Designing a minibinder against ketosteroid isomerase

A tyrosine on a helix of the target, a ketosteroid isomerase from a gammaproteobacterium, marks the site considered here. Around it lie nonpolar, acidic and basic side chains, facing a 65-residue minibinder. All structures and binding effects described here are predictions, not experimental findings.

Target sequence: MMSIEENKKLIKKVLARGLDVMEFLDEDAVWVIPGFGTYRGKQDIYAKLLAPTEKLMESMGSSVITNIIAEGDYVVVESYAKDRMTKSGKPYNNTYCQVYKVVDGLVHEINEYADTAFAKDVFAGG

Starting binder sequence: MKKRREKVSLMMSKKNLERVEEVLEDIKNGNVEKVNVYYDGKLHIITSYEDLKKLYEEFLKKLKQ

The two are predicted to dock like this:
Amino acid sequence: MMSIEENKKLIKKVLARGLDVMEFLDEDAVWVIPGFGTYRGKQDIYAKLLAPTEKLMESMGSSVITNIIAEGDYVVVESYAKDRMTKSGKPYNNTYCQVYKVVDGLVHEINEYADTAFAKDVFAGG
Amino acid sequence: MKKRREKVSLMMSKKNLERVEEVLEDIKNGNVEKVNVYYDGKLHIITSYEDLKKLYEEFLKKLKQ
């Protein structure tokens, strides 16, 4: 069982890796993005979320944490993207609130809340 | 300071080459026993340095094409 401080350190590492986060996920991890989808298990997370996102993005830039709160197995992070660019040439510096559940040193759940109106404006031609 | 790990997962992509090279070194030196590589829409289960190096070299060839 990891401490609150160890959980915060883990999630800071996860945020620093952009899309390359597979090593931090347990096999049964679930990533929920209200308005976009629910992705269950490492294969679905990779194939249906991470790989498609990689194809759309020129660069992931960095994540700037504005708040990080932990209690028990949960870490809540508020952040914004910096220098994040789509392949179509549009900047995509969204804002996020992410709720992580850490189990046995791995990320078991991610609930990701973002400005979905902004995301739809950037990625949908309508 | 090196961590000793039974398994590492990674995405193999143009944007992640530095991490792939770190993992290559770790499996070569016995610091990692198994690498789950997420690449080309699939999971590749790798248990040797030679197999990971071969996959990496194939990937690098594709980048040049």

At the start, binder Met11 and Tyr38 rest against that tyrosine, target Tyr46, which also hydrogen-bonds to the backbone of binder residues 39 to 41. Each design is compared with the baseline, the best design so far.

1. Modelling lysine in place of Ser13 suggests much poorer binding to the target. This binder loop serine hydrogen-bonds to target Glu54. Lysine might seem a natural partner for that acid, but the variant has no reliable pose, perhaps because the longer side chain lacks room. Serine stays.

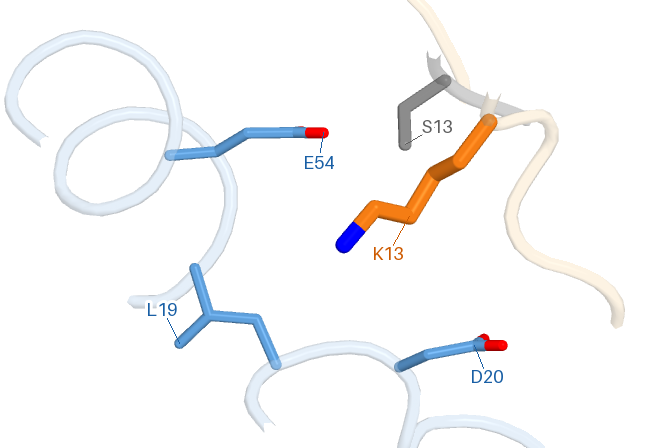
Lysine (orange) in place of binder Ser13 (gray), with target Leu19, Asp20 and Glu54 (blue). Here and below, any dashes link polar atoms that lie close in one sampled model; some don't hold up in repeat predictions, and the text doesn't count them.

2. The variant with asparagine in place of Leu10 is predicted to bind far less strongly. Leu10, on the binder's first strand, only grazes target Asp20, so direct contacts do not explain why the binder can no longer be placed with confidence. The leucine, which is retained, may support the binder's own fold.

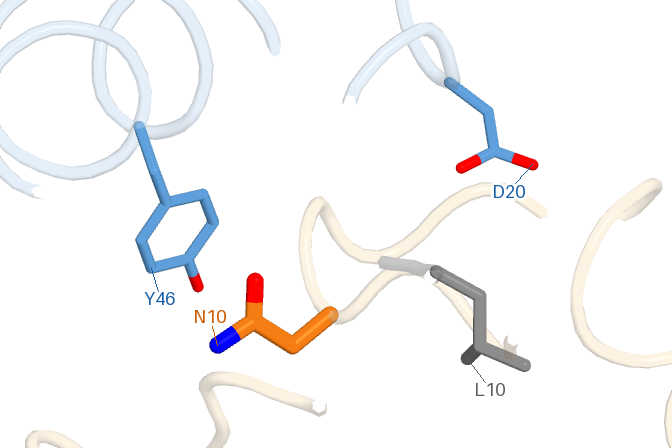
Asparagine in place of binder Leu10, overlaid on the earlier pose, with target Asp20 and Tyr46.

3. For histidine in place of Ser13, the direction of predicted binding is downward. No dependable pose emerges, and the edit is dropped. A ring may fit poorly where the small serine hydroxyl meets target Glu54.

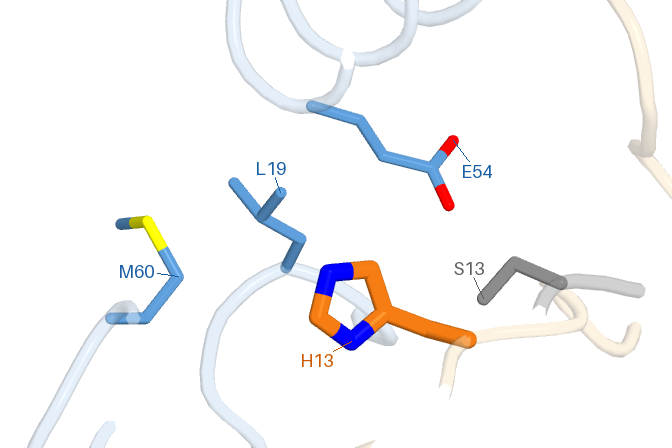
Histidine in place of binder Ser13, with target Leu19, Glu54 and Met60.

4. With histidine in place of Arg19, binding is expected to be roughly maintained. Arginine, on the binder's first helix, forms a salt bridge with target Glu23 but lies near the like charge of target Arg17. Histidine scarcely reaches either, so the lost attraction and the relieved repulsion may cancel. The baseline is unchanged.

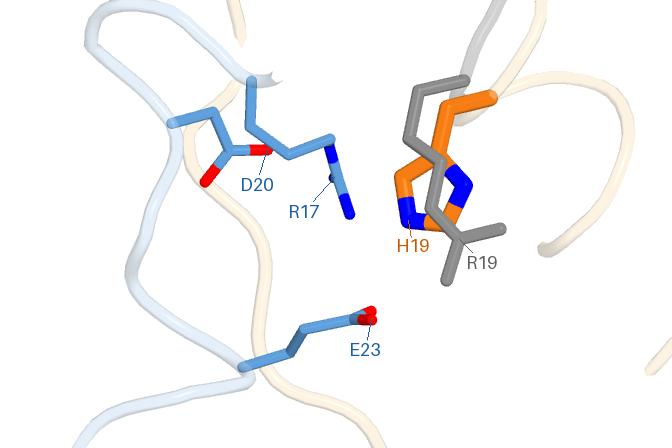
Histidine in place of binder Arg19, with target Arg17, Asp20 and Glu23.

5. Under the edit to leucine in place of Lys15, computed binding is far better. The loop lysine sits near target Lys87, another positive charge, whereas leucine lies against target Glu54 and Met60. Trading repulsion for nonpolar contact plausibly explains the gain. Binder Ser13 also settles against target Glu54, and binder Lys14 gains a salt bridge with target Glu58, although it now approaches Lys87 itself. This design becomes the baseline.

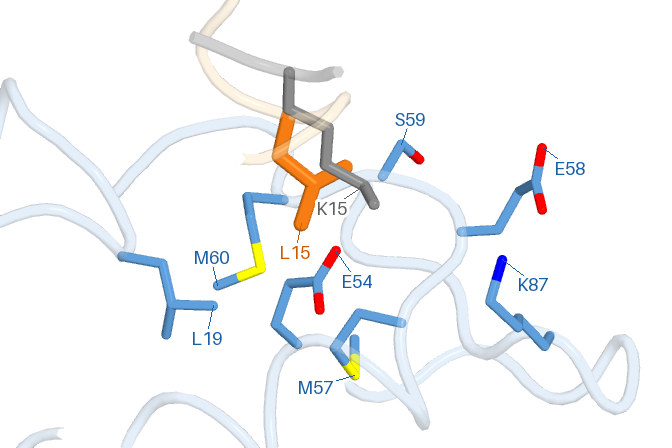
Leucine in place of binder Lys15, with target Glu54, Glu58, Met60 and Lys87.

6. Modelling lysine in place of Arg19 suggests essentially unchanged binding. In the present baseline, the arginine leans on target Arg17 despite their shared charge, and lysine does likewise. Binder Ser9 and Tyr38 lose their contacts with target Lys42 at little apparent cost. Arginine remains.

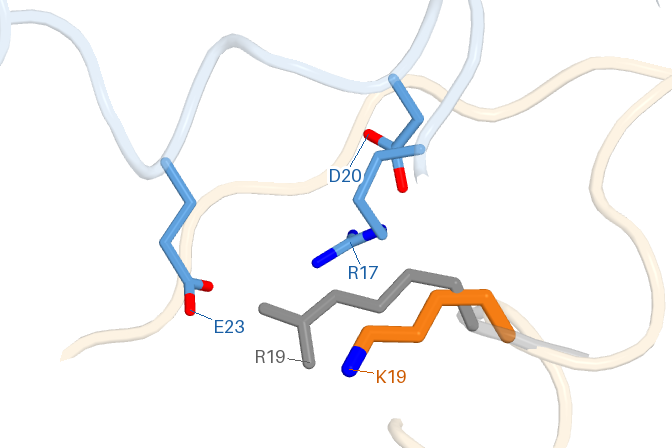
Lysine in place of binder Arg19, with target Arg17, Asp20 and Glu23.

7. The variant with glutamate in place of Arg19 is expected to bind much less strongly. An acid could in principle pair with target Arg17, but target Asp20 and Glu23 are also close and may repel it. The pose is too uncertain to confirm this, and the edit is set aside.

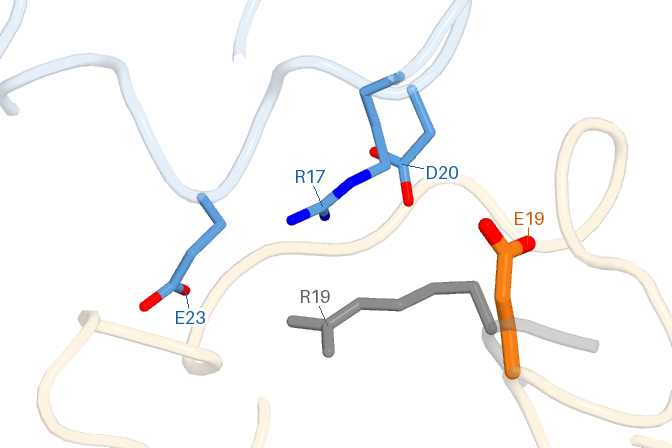
Glutamate in place of binder Arg19, overlaid on the earlier pose, with target Arg17, Asp20 and Glu23.

8. For arginine in place of Ser13, predicted binding moves sharply downward. Serine now both touches and hydrogen-bonds to target Glu54, while arginine gives no trustworthy arrangement. Together with lysine and histidine, this suggests that small size matters more here than complementary charge. Serine is kept.

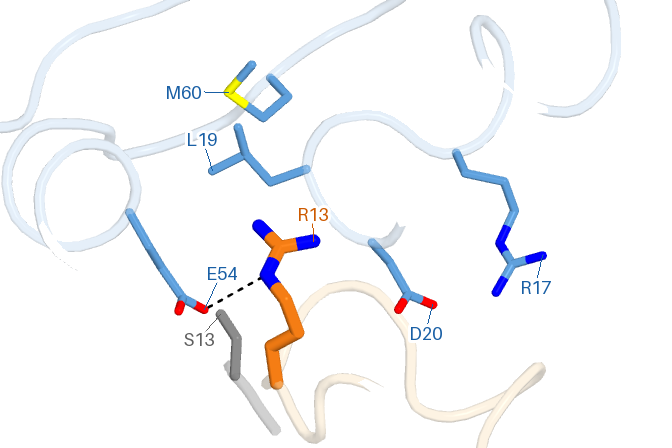
Arginine in place of binder Ser13, with target Leu19, Asp20, Glu54 and Met60.

9. With aspartate in place of Tyr38, modelled binding is greatly reduced. From the binder's second strand, the tyrosine lies against target Met22, Lys42 and Tyr46. A short, charged side chain probably cannot cover this largely nonpolar surface, and the variant's placement is unresolved. The baseline stands.

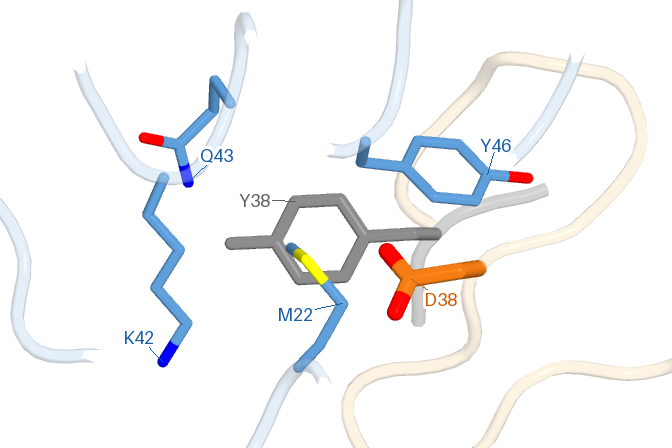
Aspartate in place of binder Tyr38, with target Met22, Lys42, Gln43 and Tyr46.

10. Under the edit to glutamine in place of Leu10, predicted binding is far worse. Leucine merely brushes target Asp20 and Met22, yet the variant lacks a credible pose. Contacts again offer no explanation, though the results for both polar amides hint at a structural need for a hydrophobic residue. Leucine stays.

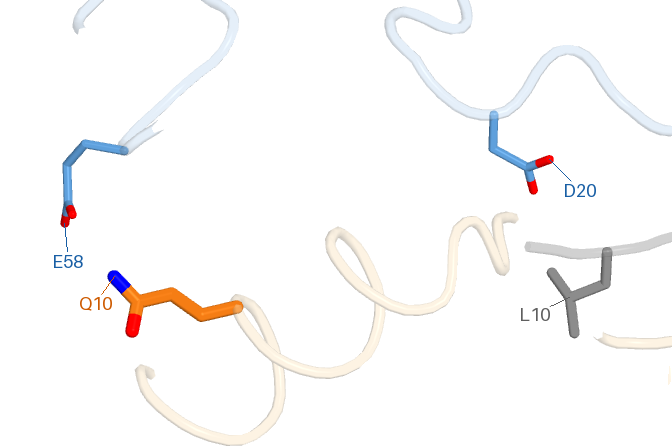
Glutamine in place of binder Leu10, overlaid on the earlier pose, with target Asp20 and Glu58.

11. Modelling arginine in place of Met11 suggests much poorer binding. This first-strand methionine nestles among target Asp20, Tyr46, Leu50 and Glu54, with a backbone hydrogen bond to Asp20. Arginine yields no well-defined complex, possibly because burying a charge beside Tyr46 and Leu50 costs more than the nearby acids repay. Methionine is retained.

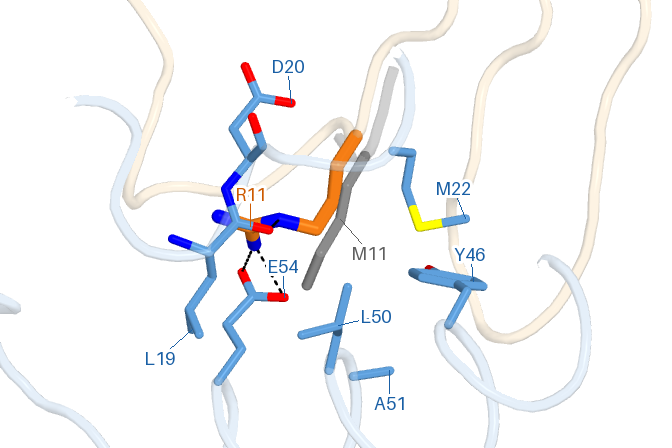
Arginine in place of binder Met11, with target Asp20, Met22, Tyr46, Leu50 and Glu54.

12. The variant with lysine in place of Tyr38 is computed to bind far less strongly. The ring's fit against target Met22, Lys42 and Tyr46 gives way to an uncertain pose. Since both charges fare badly here, the broad aromatic surface is likely what counts. Tyrosine remains.

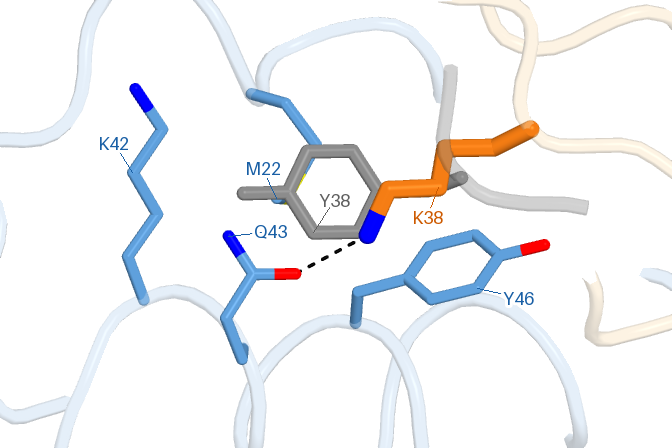
Lysine in place of binder Tyr38, with target Met22, Lys42, Gln43 and Tyr46.

13. For tryptophan in place of Tyr39, the direction of predicted binding is upward. This second-strand position keeps its backbone hydrogen bond to target Tyr46, so its own contacts do not explain the gain. Elsewhere, binder Arg19 gains a salt bridge with target Asp20, while binder Ser9 and Tyr38 let go of target Lys42. The larger ring may subtly alter how the binder sits. Trp39 joins Leu15 in the baseline.

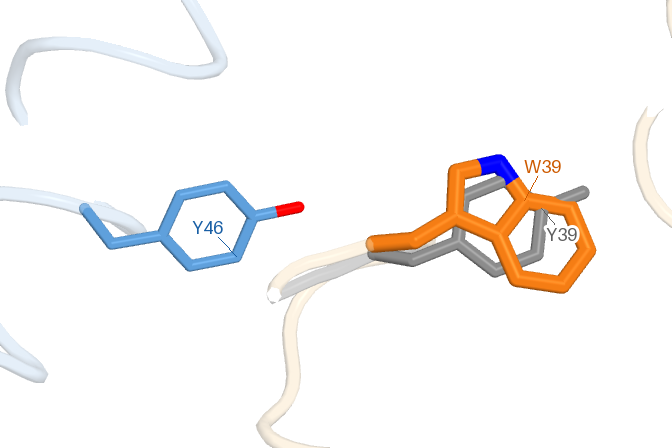
Tryptophan in place of binder Tyr39, with target Tyr46.

14. With lysine in place of Trp39, binding is expected to be reduced. The backbone hydrogen bond to target Tyr46 persists, leaving no evident cause at the interface. An aromatic side chain may steady the strand better than flexible lysine does. Tryptophan is kept.

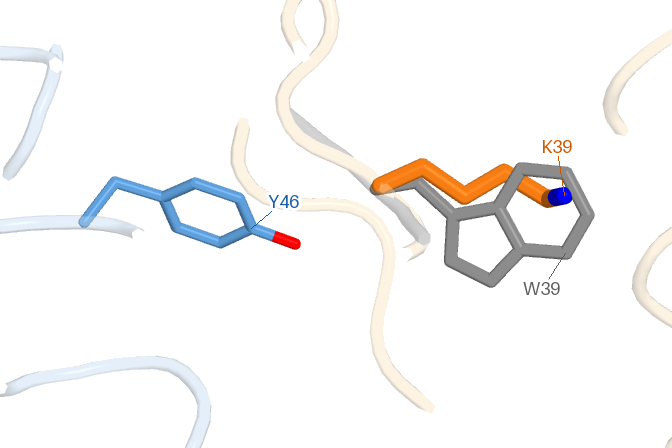
Lysine in place of binder Trp39, with target Tyr46.

15. Under the edit to arginine in place of Leu15, computed binding is worse. Arginine still meets target Glu54 and Met60, reaches target Leu19, and adds salt bridges with target Asp20 and Glu54. Other polar contacts also appear, but binder Met11 loses its backbone hydrogen bond to target Asp20, and binder Arg5 and Ser9 lose contacts with target Glu23. These losses, with the cost of stripping water from a charge, may outweigh the gains. Leucine stays.

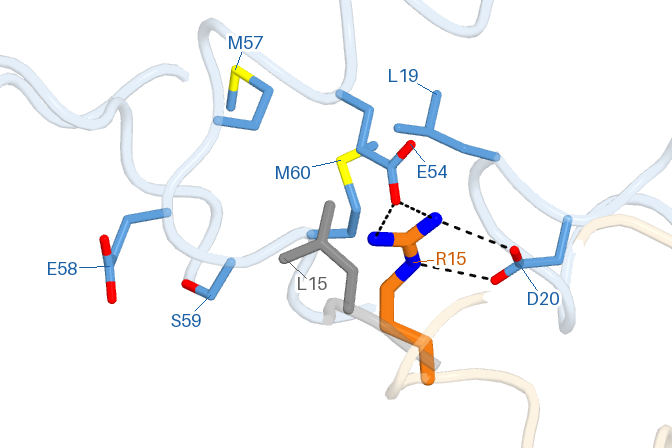
Arginine in place of binder Leu15, with target Leu19, Asp20, Glu54 and Met60.

16. Modelling threonine in place of Ser9 suggests better binding to the target. On the binder's first strand, threonine preserves serine's contact with target Met22 and Glu23 and adds a backbone hydrogen bond to Glu23. Its branched side chain favors strand geometry, which may help align that bond. The edit is carried forward.

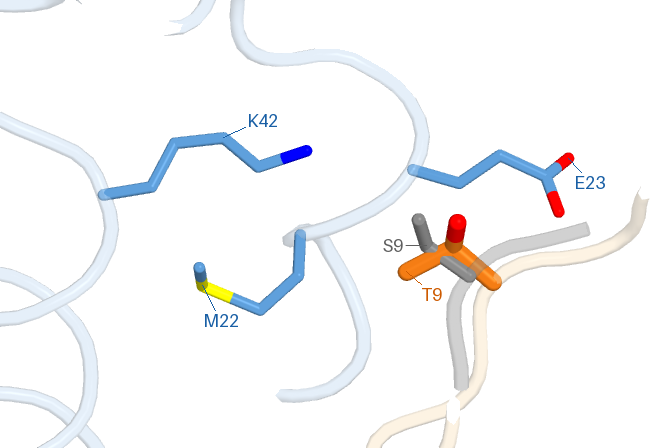
Threonine in place of binder Ser9, with target Met22, Glu23 and Lys42.

The best design overall combines Thr9, Leu15 and Trp39. It has a confidently modelled interface and is predicted to bind far better than the starting binder.

Final binder sequence: MKKRREKVTLMMSKLNLERVEEVLEDIKNGNVEKVNVYWDGKLHIITSYEDLKKLYEEFLKKLKQ

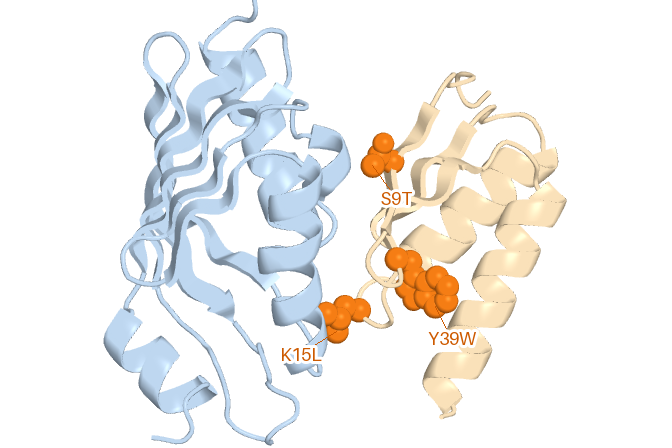
The whole final complex, with the target pale blue, the binder pale orange and the side chains that differ from the start as orange spheres.

For this target, the predictions favor nonpolar packing supported by backbone hydrogen bonds. Binder Met11 and Tyr38 cover the patch around target Tyr46, and a leucine at binder position 15 suits the surface formed by target Glu54, Met57, Ser59 and Met60. Among the residues tried, threonine is preferred at binder position 9 and tryptophan at 39, where backbone hydrogen bonds link the binder to target Glu23 and Tyr46, respectively.

The predictions also favor a small serine at binder position 13, beside target Glu54, and leucine at binder position 10, while position 19 tolerates arginine, lysine or histidine. They argue against polar amides at 10, bulky residues at 13, glutamate at 19, and the charged side chains tried at 11, 15, 38 and 39, even where an opposite charge on the target lies within reach.